Side-chain substitutions in a nanobody designed against a Pseudomonas methylesterase

The target is a protein-glutamate methylesterase from Pseudomonas.

Target sequence: MVVIGTSSGGLVALREMFGAMPEDFNAPIAITMHIGDRSLLPELLSTASPFPARFAKEGDLLIPGAVLIAPPGSHLLIGNGVVHLGHGAKENYCRPAIDPMFRSAAFSYRERAIAVLLTGELDDGTVGAQAVKSCGGVVVVQDPAEAESPSMPRSALDFFQVDHCLKLRAISPQLSELIRTSSERPNKNVS

Starting nanobody (numbered sequentially, not by an antibody scheme): QVQLQESGGGLVQAGGSLRLSCAASGRTFSIRLVGWFRQAPGKEREFVATVLWKSGITVYADFVKGRFTLSRDNAKNMVYLQMNSLKPEDTAVYYCGAGVGPFAGITEEFYDYWGQGTQVTVSS

The predicted pose of the binder on its target:
């Protein structure tokens, strides 16, 4: 499973990453981007993605061939392959926030979780990405030298040893390779 | 455009077993998932289990706790719900639902077509 966090500069970064993504990409994708009330993020990603994208709903299943986006005002939480929308307190002054999504993916997917941090301000996603790595997952960050807002990927690099620090154009190929090596894993039960 | 027919309901004693069947017909190539819901009198329809049509991945509600097993027969367009260790609180009308389109989920809104339902009654 791939979980992606971003903020400032995130739309352009996501569109570029999805434009390089193969049509046979075989993993669920969930995104948290710091967004306002009237975001067109799903529509704008759908035009660049090989897969349909929309705001997540309570009870959505995390499956290959669809992109689920944390909706305004709710955290996207992951439990046993199912989306739960969290309406609790803001984390890192945000709702949606990246850390709750990454943390829930870490516990649910363990070594099968891949966290990606792209361009963004401040440090949301750093602690959650560390949780992904601590649970056996993989962490990929965008090279801060190219990021529109380098703080978010740099915060993770300063906080712990990430697995990959890549230029944006190299991220989708790396994700494809990581998914191919993990696709041989057995079925999971989801409740 | 998709028709669903449930069968296999009935009366059984607590601790017993039943096997529910759902037969899909019509434009079955469009099916993304097939799932089971149940509705007790005076209650809302609640999720039981679902299977993704192509991959065969199954998802179960927490209350089943390994008592129910969902399986499919692609050649016959059939989905089966094996229900073991039945309890009186499992008494309900069981509905088969099919969802089409690119998204899948465990709430009613993900299912576009429904069968008529089959009654399951578990006596103590």
């Amino acid at each position: 499973m791939v979980v992606i966090g971003t903020s400032s500069g995130g739309l352009v970064a996501l569109r570029e990453m999805f434009g390089a993504m193969p049509e046979d990409f075989n993993a669920p994708i969930a995104i948290t981007m710091h967004i306002g009330d009237r975001s067109l993020l799903p529509e704008l990603l759908s035009t660049a993605s090989p897969f349909p994208a929309r705001f997540a709903k309570e009870g959505d299943l995390l499956i290959p061939g669809a992109v689920l986006i944390a909706p305004p005002g709710s955290h996207l939480l992951i439990g046993n392959g199912v989306v739960h929308l969290g309406h609790g307190a803001k984390e890192n002054y945000c709702r949606p926030a990246i850390d709750p999504m990454f943390r829930s993916a870490a516990f649910s997917y363990r070594e099968r979780a891949i966290a990606v941090l792209l361009t963004g301000e401040l440090d949301d996603g750093t602690v959650g990405a560390q949780a992904v790595k601590s649970c056996g997952g993989v962490v990929v960050v965008q090279d801060p030298a190219e990021a529109e807002s380098p703080s978010m990927p740099r915060s993770a690099l300063d906080f712990f040893q990430v697995d990959h620090c890549l230029k944006l154009r190299a991220i989708s190929p790396q994700l494809s390779e990581l998914i191919r090596t993990s696709s041989e894993r057995p079925n999971k039960n989801v409740s | 455009q998709v028709q669903l027919q449930e069968s296999g309901g009935g009366l059984v004693q607590a601790g017993g077993s039943l096997r529910l069947s759902c037969a899909a017909s019509g434009r079955t190539f469009s099916i993304r998932l097939v799932g089971w819901f149940r509705q007790a009198p005076g209650k809302e329809r609640e999720f039981v289990a679902t299977v993704l049509w192509k991959s065969g991945i199954t998802v179960y509600a927490d209350f089943v706790k390994g008592r129910f097993t969902l399986s499919r027969d692609n050649a016959k367009n059939m989905v089966y719900l094996q229900m073991n260790s039945l309890k009186p609180e499992d008494t309900a009308v069981y509905y088969c639902g099919a969802g089409v389109g690119p998204f899948a989920g465990i709430t009613e809104e993900f299912y576009d077509y429904w069968g008529q339902g089959t009654q399951v009654t578990v006596s103590s």

The structures and binding effects described here may be plausible, but all are computed and none is measured.

Step 1. L52F enlarges a CDR2 leucine that rests against target I63. The variant ranks lower than the starting design. It has no reliably modelled position on the target, so its contacts cannot be read. An aromatic ring may be hard to accommodate in the loop as it stands.

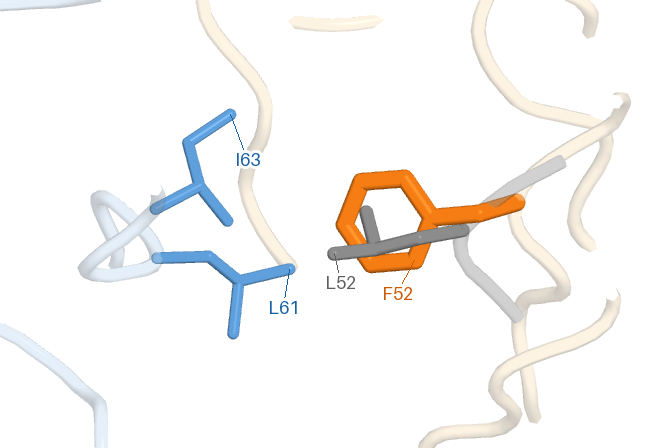
L52F is shown with target L61 and I63, with the old side chain in gray, the new one in orange and the target's residues in blue. The close-ups each come from a single predicted structure, whose polar contacts are dashed; the discussion ignores those that don't recur across predictions.

Step 2. T107I replaces a CDR3 threonine that just grazes target E58. Computed binding goes down sharply, and the nanobody's placement becomes uncertain. Isoleucine keeps the branched shape of threonine but trades its hydroxyl for a larger nonpolar group, which probably suits the neighborhood of a charged glutamate poorly.

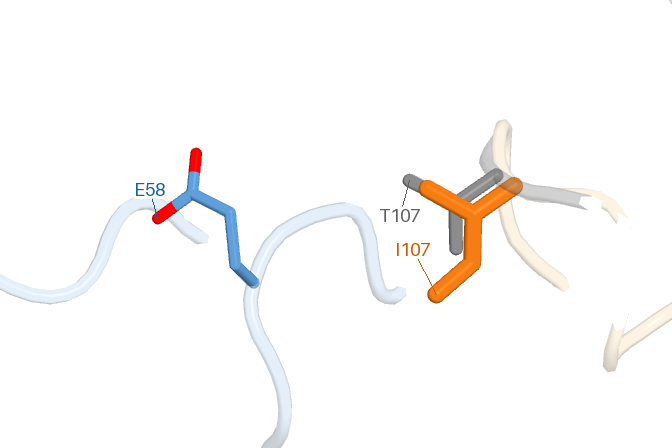
T107I is shown with target E58.

Step 3. T50I makes the same exchange in CDR2, where T50 lightly brushes target L61. The variant ranks far lower. No dependable arrangement of the complex emerges. Although a leucine seems a natural partner for isoleucine, there may be too little room here, or the hydroxyl may help support the nanobody's own structure.

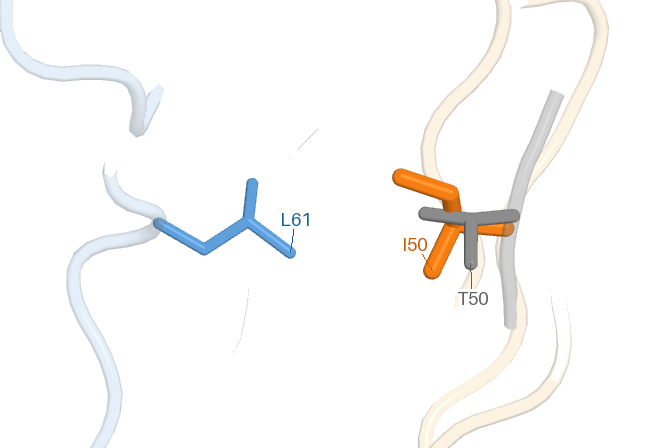
T50I is shown with target L61.

Step 4. R32P removes a CDR1 arginine that hydrogen-bonds to the backbone of target P64. The modelled interface deteriorates. P32 makes no lasting contact with the target. Proline cannot donate a hydrogen bond and also restricts the backbone, so both lost reach and an altered loop shape could contribute.

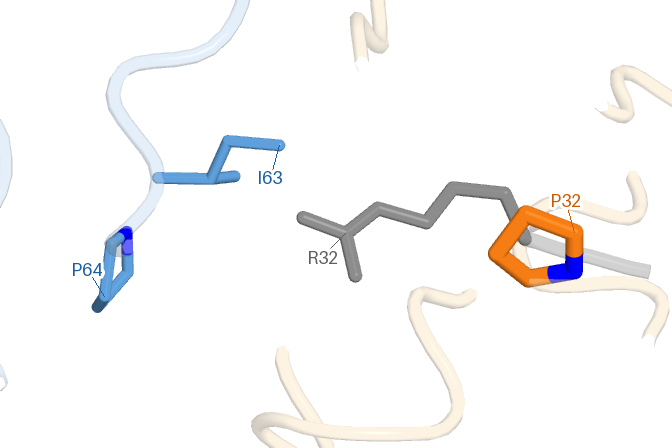
R32P is shown with target I63 and P64.

Step 5. T50Q+T58N changes two CDR2 threonines, of which T50 skims target L61 and T58 has no consistent partner on the target. The pair is predicted to destabilize the complex severely. The resulting model is too uncertain to assign contacts. Poor tolerance of larger side chains at position 50 would agree with step 3, but T58N may share the responsibility.

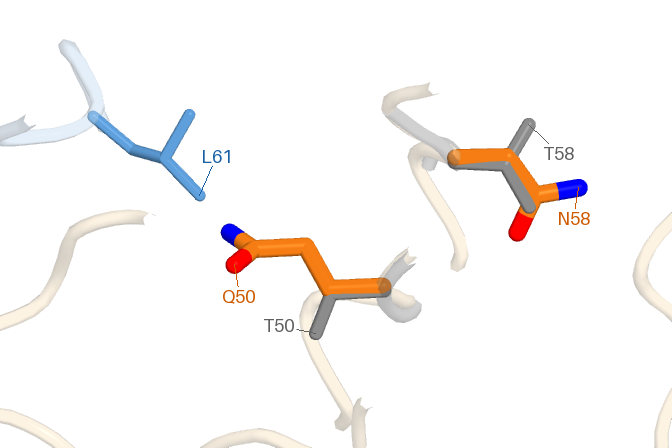
T50Q+T58N is shown with target L61, with the variant laid onto the earlier design's pose.

Step 6. A104P alters a CDR3 alanine that lies against target L61 and forms a main-chain hydrogen bond with it. Computed binding goes up, and this variant becomes the running best. P104 keeps both interactions and also reaches target I63. Its ring probably adds nonpolar surface while holding the loop in a suitable shape. Because proline has no backbone NH, the retained bond must use its carbonyl oxygen.

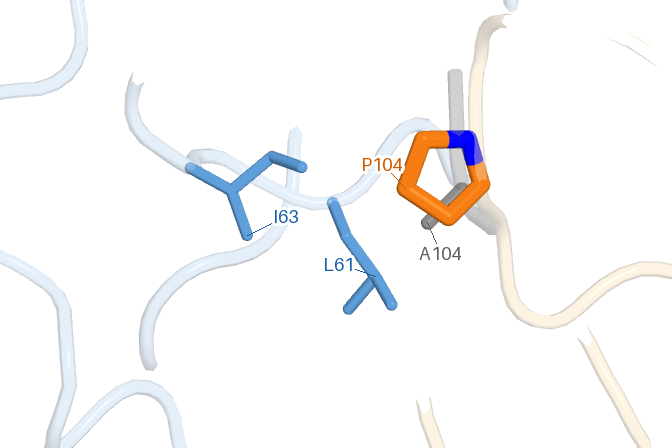
A104P is shown with target L61 and I63.

Step 7. F110E, made on the design carrying P104, replaces a CDR3 phenylalanine that covers target G59 and D60. The modelled interface deteriorates badly. The prediction no longer settles on how the proteins meet. Losing the broad ring is a likely cause, and a negative charge near target E58 and D60 could add repulsion.

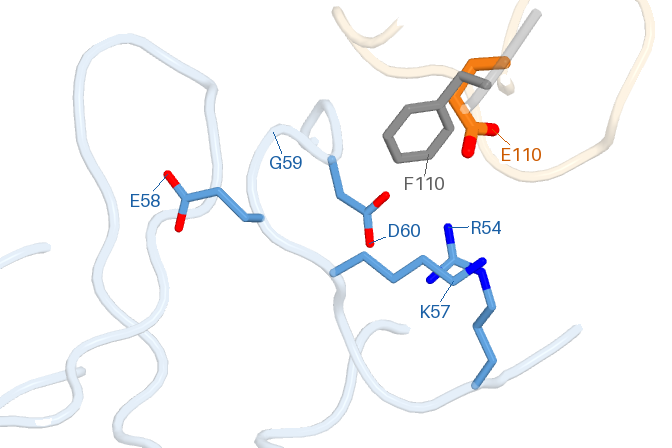
F110E is shown with target R54, K57, E58, G59 and D60.

Step 8. P104S exchanges the proline that contacts target L61 and I63, and hydrogen-bonds to the L61 backbone, for a small polar residue. The variant ranks far below the running best. Its position on the target is unresolved. Serine could still make the main-chain bond, so the loss more likely reflects greater flexibility and a hydroxyl facing hydrophobic side chains.

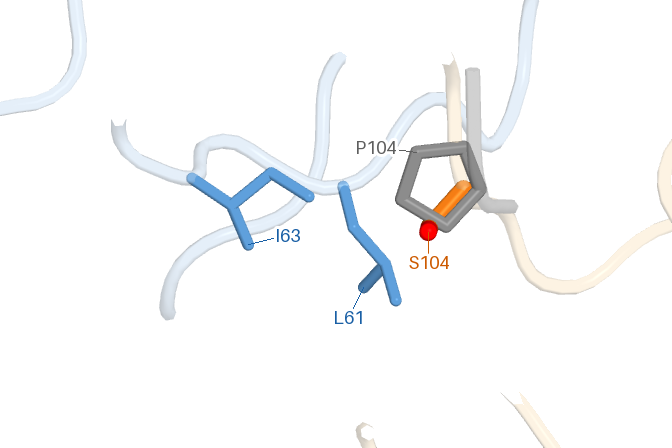
P104S is shown with target L61 and I63.

Step 9. T107S+F110L trims two CDR3 residues: T107, which makes glancing contact with target E58 and G59, and F110, which lies over target G59 and D60. Together they are predicted to diminish binding greatly. No trustworthy contacts remain to inspect. Both substitutions are chemically mild, which suggests that this part of the loop depends on exact shape, though their effects cannot be separated.

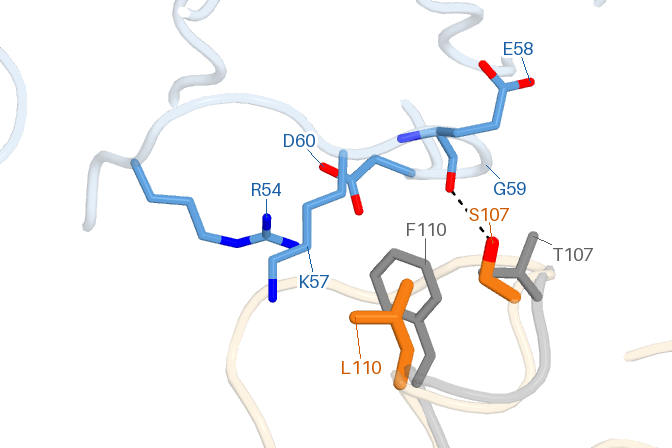
T107S+F110L is shown with target R54, K57, E58, G59 and D60.

Step 10. I106S+T107A shortens neighboring CDR3 side chains. I106 nestles against target G59, L61 and V82 and shares a main-chain hydrogen bond with G59, while T107 only skirts target E58 and G59. Computed binding falls steeply. The model offers no clear binding geometry. Removing hydrophobic bulk beside target L61 and V82 is a plausible cause, but the threonine is lost at the same time.

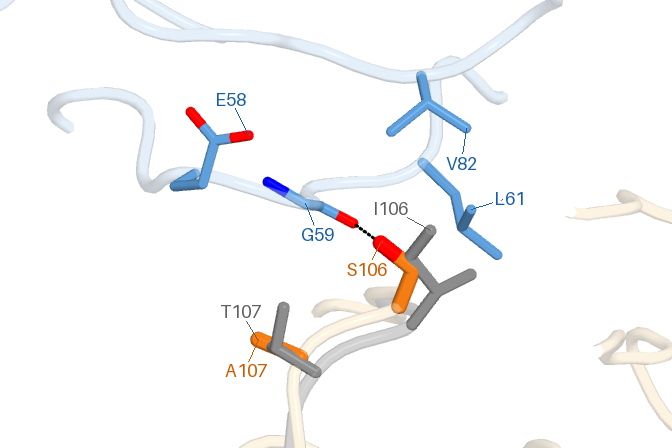
I106S+T107A is shown with target E58, G59, L61 and V82.

Step 11. I106N changes only the isoleucine, with its contacts to target G59, L61 and V82 and its backbone bond to G59. This variant ranks much lower than the running best. It cannot be placed on the target with any certainty. Asparagine is not much smaller than isoleucine, but its amide would find few partners among nonpolar side chains. Along with step 10, this suggests that position 106 needs hydrophobic character.

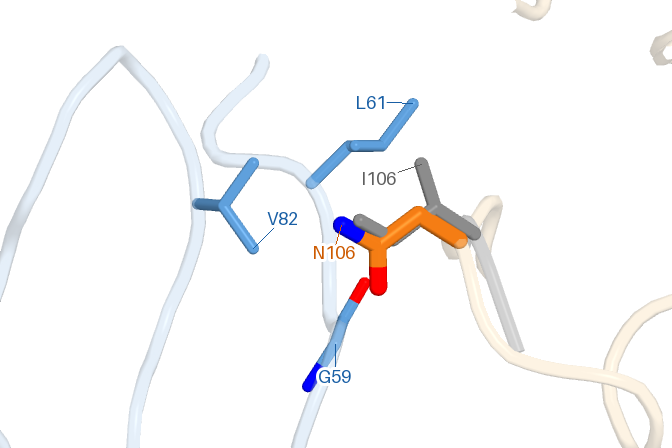
I106N is shown with target G59, L61 and V82.

Step 12. L52I+F110L alters the CDR2 leucine beside target I63 and the CDR3 phenylalanine over target G59 and D60. The combination is predicted to destabilize the complex strongly. Again the docking is ambiguous. Every variant lacking F110 has fared poorly, which points to a role for the ring, although F110L is not tested alone and the shifted branch of L52I may also matter.

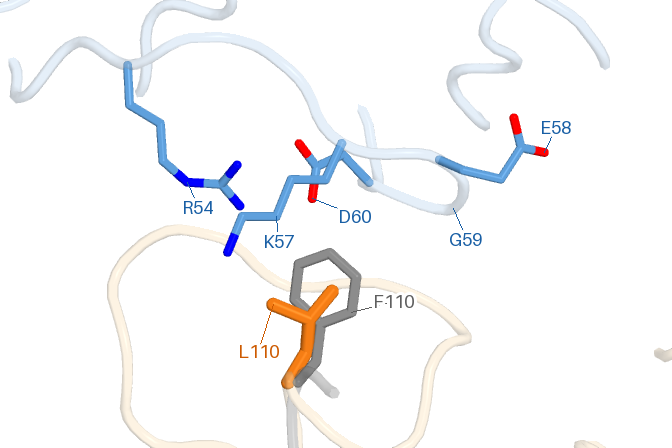
F110L is shown with target R54, K57, E58, G59 and D60.

Step 13. G105N adds a side chain to a CDR3 glycine that has only marginal contact with target G59, D60 and L61. The modelled interface improves, and N105 joins P104 in the running best. The asparagine hydrogen-bonds to target D60 and to the backbone of target E58, and it sits against target G59 and D60, contacts that nanobody F110 now gives up. The gain probably comes from giving this acidic loop a neutral hydrogen-bond donor. The same amide that fares badly at position 106 has polar partners here, just one residue away.

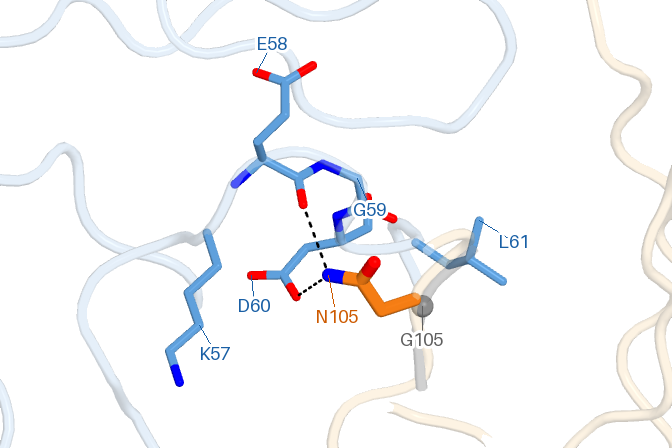
G105N is shown with target K57, E58, G59, D60 and L61.

Step 14. L52F is now made on the design carrying P104 and N105, in which L52 touches both target L61 and I63. Computed binding goes down. F52 is modelled against the same target residues, so the contacts do not explain the decline. As in step 1, the ring may fit its surroundings within the nanobody poorly.

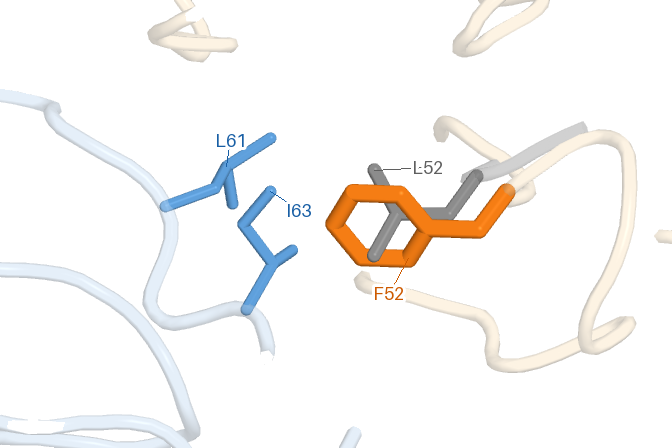
L52F is shown with target L61 and I63.

Step 15. P104Y puts a large aromatic residue in place of the proline that meets target L61 and I63 and bonds to the L61 backbone. The substitution is predicted to diminish binding drastically. No credible pose is found. Tyrosine is probably too bulky for a site where the two backbones approach closely. Across the residues tried here, alanine included, the predictions favor one that is compact, nonpolar and preferably rigid.

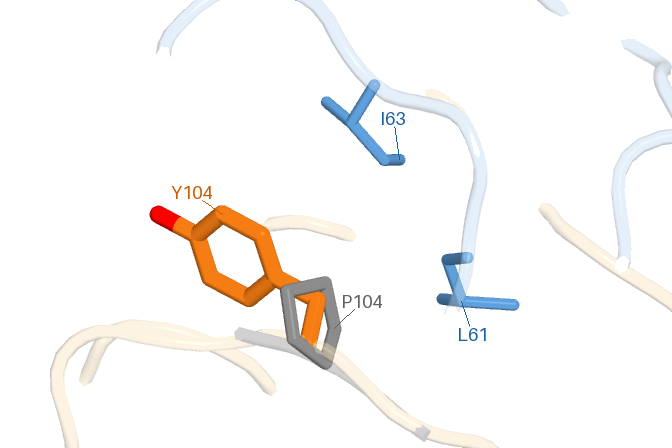
P104Y is shown with target L61 and I63.

Step 16. L52F+W53L changes adjacent CDR2 residues, with L52 resting on target L61 and I63 and W53 making no persistent target contact. The pair is predicted to boost binding greatly, and both substitutions enter the running best. F52 contacts target I63, while L53 still stays clear of the target. Elsewhere in CDR2, T50 now settles against target L61 and I57 against target I63. This variant differs from that of step 14 only by W53L, so that substitution makes the difference when F52 is present. Removing the bulky tryptophan may let the loop accommodate the ring and seat more closely. Since W53L is not tested alone, whether F52 itself helps remains unknown.

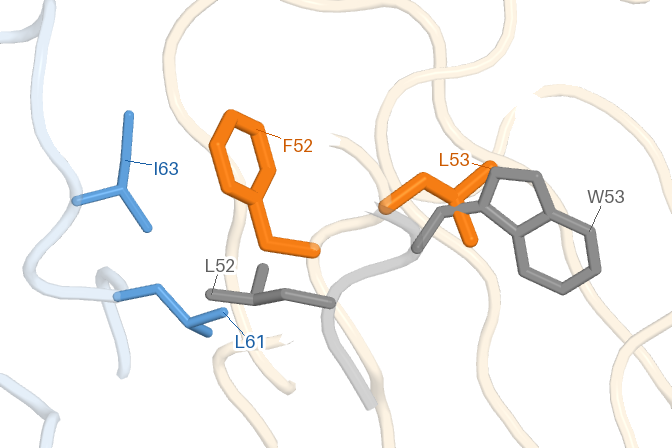
L52F+W53L is shown with target L61 and I63.

Step 17. R32F replaces the CDR1 arginine, which in the running best only brushes target I63. The variant ranks far lower. Its binding mode is poorly defined, and the loss of so faint a contact does not account for the drop. Given step 4 as well, the long, flexible, charged side chain may support the neighboring loops or suit a partly exposed position.

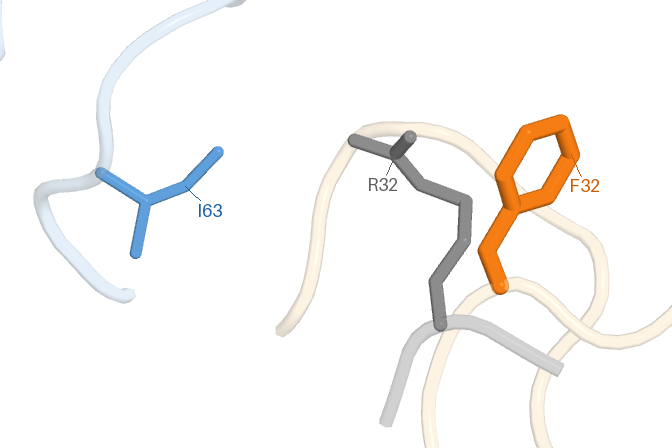
R32F is shown with target I63.

The best design overall is that of step 16, carrying L52F+W53L+A104P+G105N. It ranks far higher than the starting nanobody, and its interface is predicted with confidence.

Final sequence: QVQLQESGGGLVQAGGSLRLSCAASGRTFSIRLVGWFRQAPGKEREFVATVFLKSGITVYADFVKGRFTLSRDNAKNMVYLQMNSLKPEDTAVYYCGAGVGPFPNITEEFYDYWGQGTQVTVSS

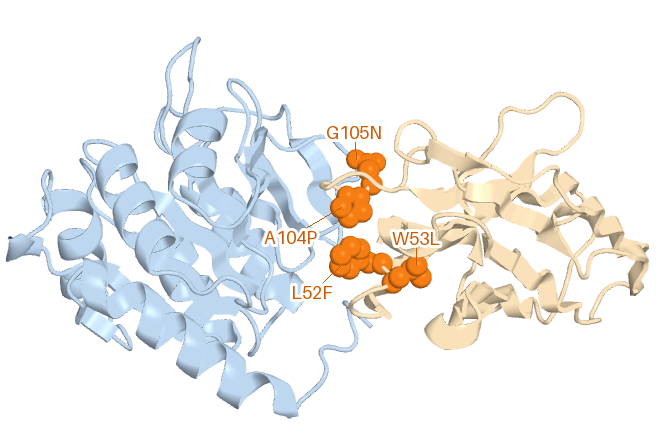
The whole final complex is shown with the target in pale blue, the nanobody in pale orange and the side chains that differ from the start as orange spheres.

The predictions favor a binder that follows the target loop from E58 to I63 and matches its change from polar to hydrophobic. At the polar end, nanobody N105 supplies a neutral amide for target E58 and D60, while I106 and P104 make main-chain hydrogen bonds to target G59 and L61. Position 104 does best with a compact, rigid, nonpolar residue, and position 106 with its hydrophobic isoleucine. Nearby, the ring of nanobody F103 covers target P52, A53, R54, A66 and L68, although no step tests a replacement.

At the hydrophobic end, the predictions favor close nonpolar contact from CDR2. Nanobody T50 and V59 meet target L61, with V59 also reaching target V82, and nanobody F52 and I57 meet target I63, with I57 also reaching target V190. Phenylalanine at position 52 is favored only alongside the smaller L53.

The predictions disfavor polar side chains at nanobody positions 104 and 106, and added bulk at 50 and 104. They also favor keeping R32, T107 and F110. None of these is a main contact in the final model, yet every variant that replaces one ranks lower than the design it comes from.